Engineer: The target is a histone acetyltransferase from Halobacteria archaeon AArc-m2/3/4, or possibly one domain of it: MARRIPIDDCQPSQLLLSAKKLRGVLEWADPDEFAPDPVLVLPAADVPRIDATAVDAPYVVIDGHTRAFVAHCCGVDTLESRIEDASDVERNALEIYAHCVEWCLEESITTPADFAGRVVSHETYLEEWVGRCHDLESVLWSEDEDERGSERGVEVGGDTDDEDGDVT

The starting design is an 80-residue minibinder: NELIEFLVKYIEENEKDSEDWKEFAKNLKKKGDSDDAKLQKLLVKVLKNFGNPVARLNFLKALVEFIEEEEKKKKKKKKK

In silico complex, binder last:
Amino acid sequence: MARRIPIDDCQPSQLLLSAKKLRGVLEWADPDEFAPDPVLVLPAADVPRIDATAVDAPYVVIDGHTRAFVAHCCGVDTLESRIEDASDVERNALEIYAHCVEWCLEESITTPADFAGRVVSHETYLEEWVGRCHDLESVLWSEDEDERGSERGVEVGGDTDDEDGDVT
Amino acid sequence: NELIEFLVKYIEENEKDSEDWKEFAKNLKKKGDSDDAKLQKLLVKVLKNFGNPVARLNFLKALVEFIEEEEKKKKKKKKK
């Protein structure tokens, strides 16, 4: 379900942006008419264990954080967004988003504008963000899933938004 | 620190006619080694209120180049 959502209504679920991913968006971004592919959001009410009082935004971003940040810098007030149905999201992923939002609140990251000053090298992004998510997944997977060995780098909401531009 | 030096230099070379960017540069020089939270808040203010979209995206492009160059320097020092 797609609609335009005010950027200030979009709570991030990611602590850092990759400089590599940001460069990917900047290569195609037109500041006068920035129209990225839709970002993916969840209704905040559908994220488990989020204290509704702690999160004021009606939506949580689960994919497209880099595009959302660039939209903010372009002065765009609304984002084309797809609202994910929580029933289509695995329970462990919802738990990961809940923890990720809590981490954002602890760092005072409440809108995409708050990624200013949080762009890091891709190497640091992999170590500090992706690694953090992997550690969380290891805790959450221990009872239900990971009998197949370790598959690292599963990142909720982050890795798919850097290369959406047209590369010629 | 090196990020602050980059920011001051960028402003002096690219936004010298903007009073908002000049004020930002003055605050950066005074802070020197300010804590990251204060620098982050200043950057949020800049990227929301100062300049225009073209200037903000040009700044982001320069910032990405700076960050990637700093990473290359770290790899050279690490000698693995």

Where do they meet?

Analyst: The structures and binding effects here all come from prediction, and none is measured. The binder's helix 4 runs along a largely nonpolar patch formed by the target's A19, L22, L26, P31, F69, C73 and C74, then past V119 to S121, with the charged R23 and E123 nearby. Helix 3 lies against the target's H72 and the stretch around A116. Each variant is compared with the reference, the best design so far.

Engineer: What happens with L to R at position 57 and E to K at position 68?

Analyst: Predicted affinity is much lower. The model finds no reliable placement, so only the old contacts offer clues. The binder's L57 rests on the target's L26, P31 and C74, a poor setting for a charge, and E68 forms a salt bridge with the target's R23, which lysine would repel. Either substitution could be responsible.

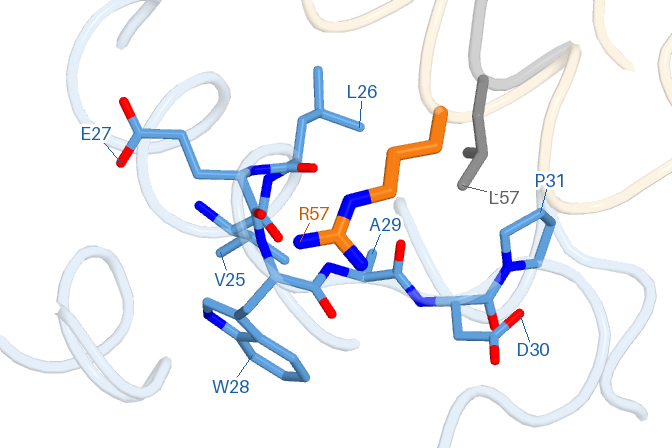
L to R at position 57, overlaid on the earlier pose near the target's L26 and P31, with the old side chain gray, the new one orange and target residues blue. Only one of the repeated predictions is pictured each time, with dashes for its possible hydrogen bonds; the text goes by what most predictions agree on, which may be fewer bonds.

Engineer: And L to Q at position 47 with K to E at position 61?

Analyst: That variant is predicted to bind worse. Glutamine still touches the target's F69 and C73, but lacks the leucine's contact with A116 and its backbone hydrogen bond to H72. The binder's Q40 also loses its hydrogen bonds to the target's backbone. Position 61 meets the target's L26 either way, so a loosened helix 3 seems the likelier cause.

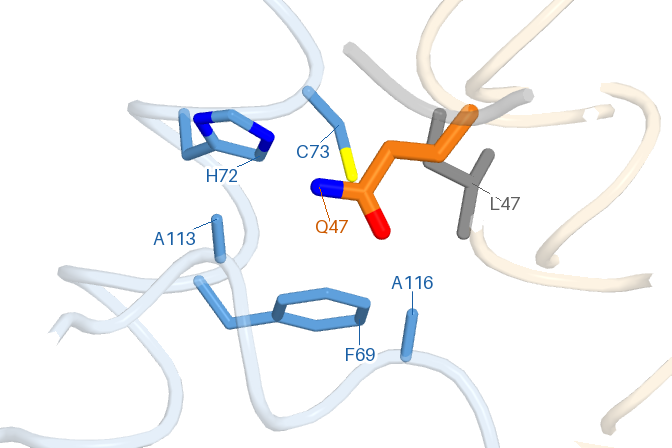
L to Q at position 47, beside the target's F69, H72, C73 and A116.

Engineer: How about K to E at position 48 and R to W at position 56?

Analyst: The pair is predicted to be deleterious. Position 48 drops its contact with the target's H72. Tryptophan stays against the target's C73 but loses the arginine's hydrogen bond to that backbone. Helix 3 sheds other contacts too, and the two effects can't be separated.

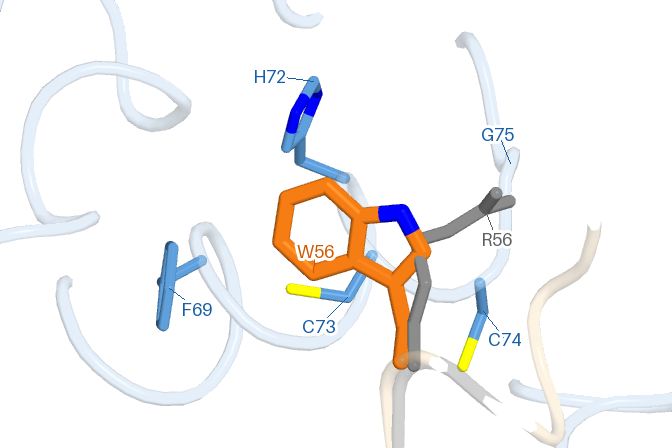
R to W at position 56, near the target's H72, C73 and C74.

Engineer: Take L to R at position 43, L to I at position 47, K to E at position 61 and I to V at position 67.

Analyst: It is less likely to bind, by the model. Both leucines sit against the target's A116 in the reference, whereas R43 only grazes G117 and I47 only grazes A116, leaving F69 and C73. E61 hardly reaches the target's L26, while V67 keeps all the isoleucine's partners. Since leucine and isoleucine are isomers, shape may matter at 47 as well as hydrophobicity.

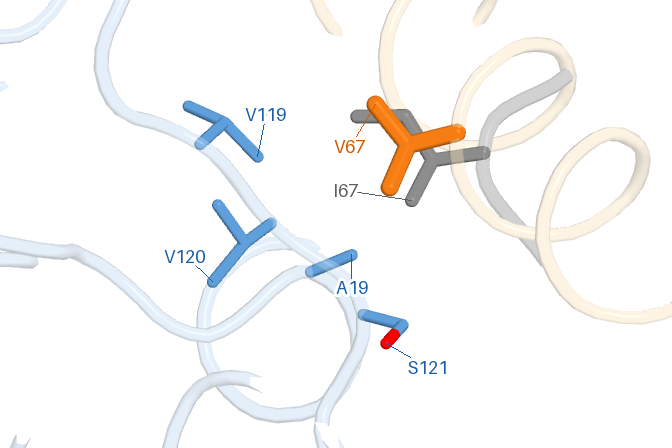
I to V at position 67, among the target's A19, V119, V120 and S121.

Engineer: What about L to T at position 43, L to V at position 60 and E to H at position 71?

Analyst: Predicted affinity is higher, and this becomes the reference. Histidine keeps the hydrogen bond to the target's S121 and adds one to E123, where glutamate puts two negative charges close together. Valine trades the target's C73 for L22, and threonine reaches G117 as well as A116. The binder's Q40 swaps its backbone partners for the target's R118. Relieving the repulsion is a plausible explanation, though no substitution is isolated.

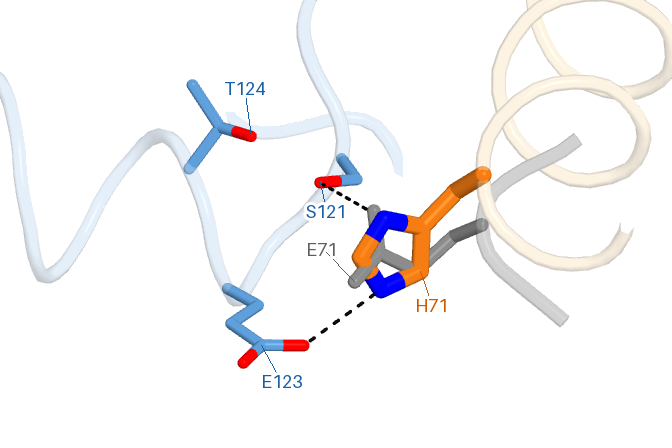
E to H at position 71, beside the target's S121, E123 and T124.

Engineer: From there, what do R to K at position 56, V to W at position 60 and H to T at position 71 do?

Analyst: Together they are predicted to be deleterious. Lysine loses the hydrogen bond to the target's C73 backbone, and threonine loses those to S121 and E123. Tryptophan gains the target's A116 and V119 but leaves L22. Its bulk may shift the binder, whose Q40 lets go of the target's G117 and R118.

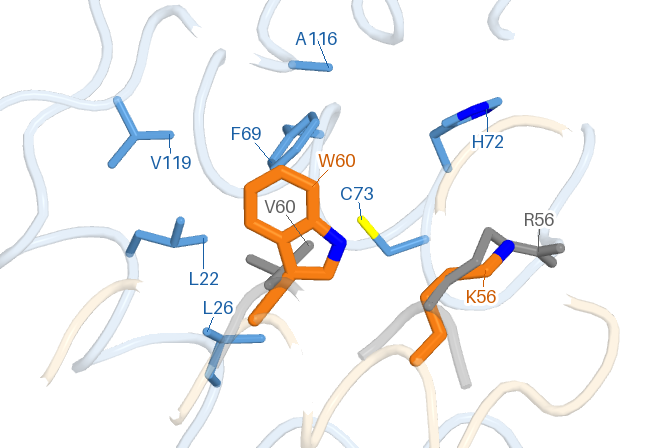
V to W at position 60 and R to K at position 56, with the target's L22, L26, F69, C73, A116 and V119.

Engineer: And V to L at position 60 with K to G at position 75?

Analyst: The variant is predicted to bind worse. Leucine returns to the target's C73 at the expense of L22. Glycine removes the salt bridge to the target's E123 and tends to destabilize helices, so this doesn't establish that valine beats leucine.

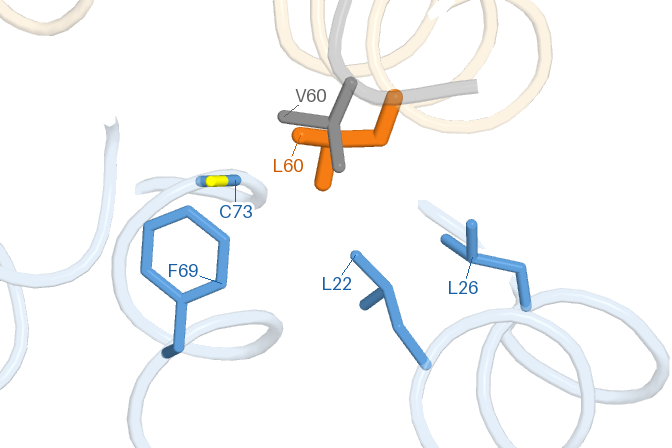
V to L at position 60, among the target's L22, L26, F69 and C73.

Engineer: What comes of K to N at position 31 and K to E at position 48?

Analyst: This one is more likely to bind, by the model, and both carry forward. The binder's position 31, on helix 2, has no lasting target contact before or after. K48 has none in the reference either, but E48 hydrogen-bonds to the target's H72, and the binder's L47 regains C73. That bond may help, although E48 doesn't form it in the earlier variant with W56, so context appears to matter.

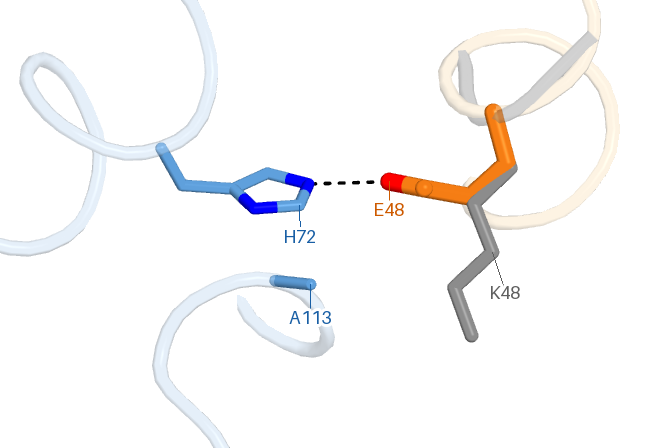
K to E at position 48, near the target's H72 and A113.

Engineer: Consider L to F at position 47 and L to A at position 57.

Analyst: Predicted affinity is far lower. Phenylalanine keeps the leucine's partners and adds the target's H72, but alanine no longer reaches P31 or C74, and the binder's R56 comes away from the target's C73. Emptying the space at 57 probably costs, though the larger ring could also push the binder off.

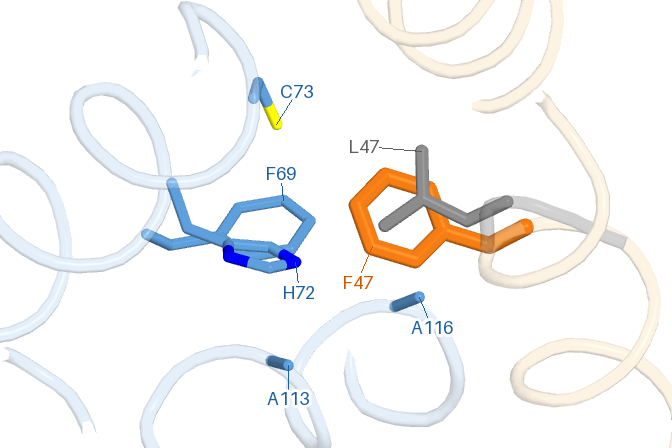
L to F at position 47, against the target's F69, H72, C73 and A116.

Engineer: What about E to K at position 48, L to M at position 57 and K to R at position 75?

Analyst: The combination is predicted to bind worse. Lysine forfeits the hydrogen bond to the target's H72, while arginine preserves the salt bridge to E123. Methionine touches more than leucine does, adding the target's L26, V70 and C73. The lost bond or methionine's flexibility may outweigh that extra contact.

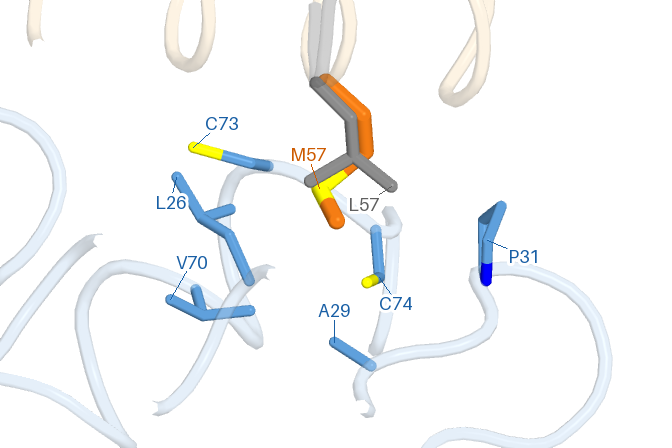
L to M at position 57, among the target's L26, P31, V70, C73 and C74.

Engineer: How does it fare with L to R at position 57, V to N at position 60, K to D at position 61 and E to Q at position 68?

Analyst: It is much less likely to bind, by the model. No dependable complex emerges. Presumably polar groups at 57 and 60 suit the target's nonpolar L22, L26, P31 and F69 poorly. Aspartate also shortens the side chain that reaches L26, and glutamine lacks the charge that pairs with the target's R23.

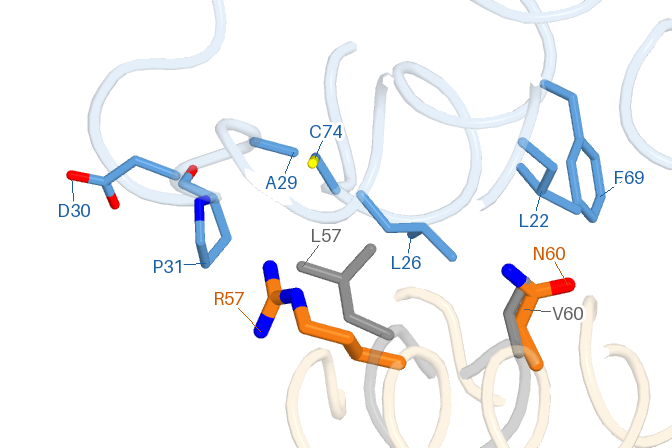
V to N at position 60 and L to R at position 57, overlaid on the earlier pose by the target's L22, L26, P31 and F69.

Engineer: And R to M at position 56, V to P at position 64 and H to L at position 71?

Analyst: These are predicted to be strongly deleterious. The binder's placement is uncertain. Methionine and leucine can't supply the side-chain hydrogen bonds to the target's C73, S121 and E123, and proline may kink helix 4 just where it meets the target's A19, L22 and R23.

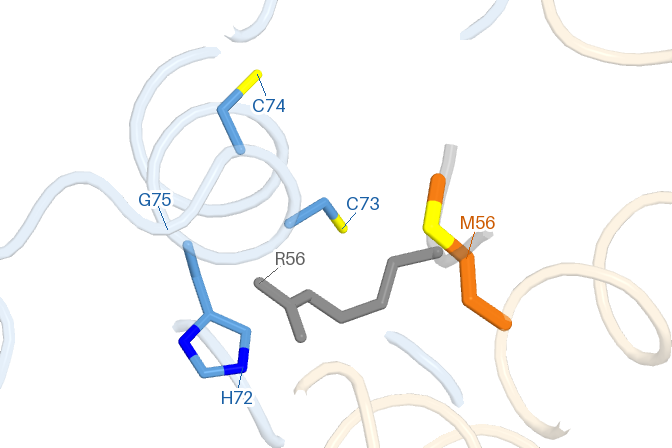
R to M at position 56, overlaid on the earlier pose near the target's C73 and C74.

Engineer: What about V to Q at position 54 and I to V at position 67?

Analyst: The pair is predicted to be neutral, and the reference stays. Position 54 only brushes the target's P31 either way, and valine keeps V119 and V120. Both positions seem to tolerate these changes.

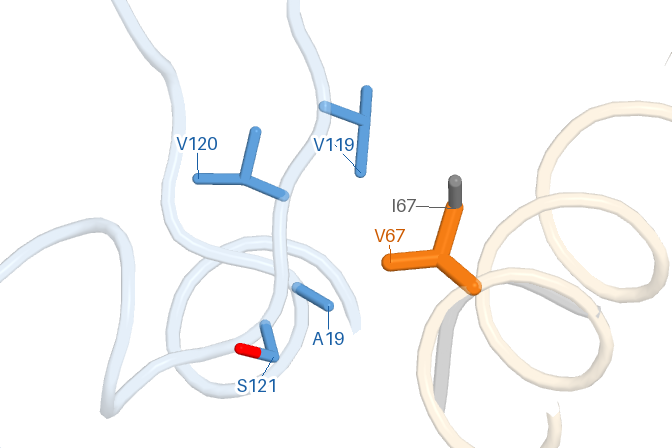
I to V at position 67, next to the target's V119 and V120.

Engineer: Take V to E at position 44, P to L at position 53 and I to H at position 67.

Analyst: That is predicted to bind far worse. With no trustworthy pose, the reasons are guesses. Glutamate would put a like charge beside the target's D114, leucine might crowd C74 where proline sits, and histidine brings a polar ring to V119 and V120.

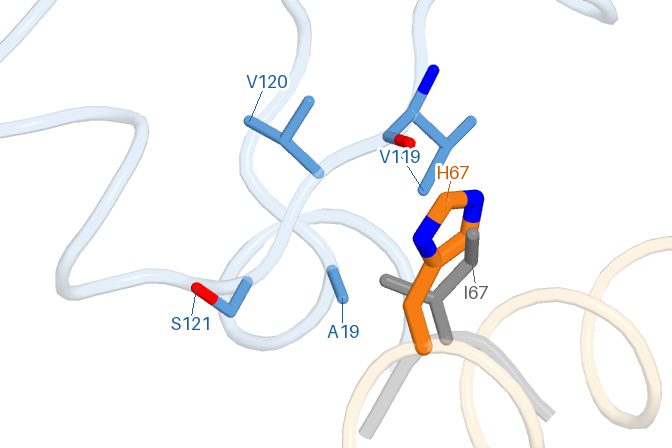
I to H at position 67, overlaid on the earlier pose by the target's V119, V120 and S121.

Engineer: And Q to R at position 40, P to G at position 53, V to Q at position 54 and V to I at position 64?

Analyst: Predicted affinity is higher, and all four are kept. Isoleucine offers more nonpolar surface to the same target residues, A19, L22 and R23, and the binder's E65 gains a salt bridge to R23. Q54 now rests on the target's P31, while G53 makes only faint contact. R40 loses the hydrogen bond to the target's R118 and brings a like charge near it, so the contacts explain the gain only partly.

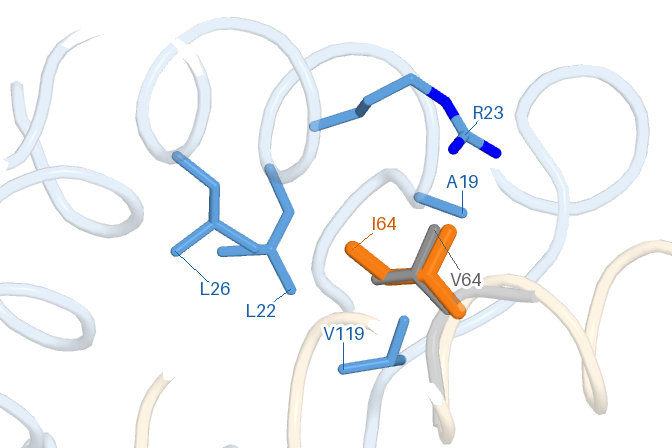
V to I at position 64, against the target's A19, L22 and R23.

Engineer: Which design comes out on top?

Analyst: That last variant, which has a confidently modelled interface and is predicted to bind far better than the start. It carries N31, R40, T43, E48, G53, Q54, V60, I64 and H71: NELIEFLVKYIEENEKDSEDWKEFAKNLKKNGDSDDAKLRKLTVKVLENFGNGQARLNFVKALIEFIEEEHKKKKKKKKK

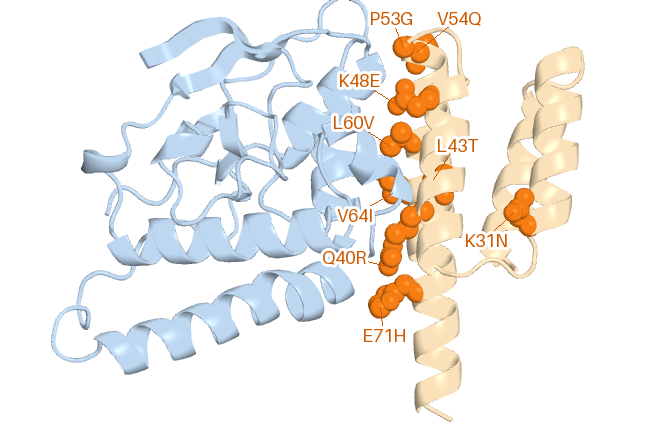
The final complex, with the target pale blue, the binder pale orange and side chains that differ from the start as orange spheres.

Engineer: So what does this target want from a binder?

Analyst: The predictions favor an aliphatic core, with the binder's L47 on the target's F69, C73 and A116, L57 on P31 and C74, V60 and I64 around L22, and isoleucine or valine at 67 by V120. Around it they favor matched polar partners: the binder's E48 for the target's H72, R56 for the C73 backbone, E65 and E68 for R23, H71 for S121 and E123, and K75 for E123.

They disfavor polar, charged or aromatic replacements in that core, alanine at 57, proline in the middle of helix 4 and giving up those polar partners. Every variant combines substitutions, so each preference at a single position remains an inference.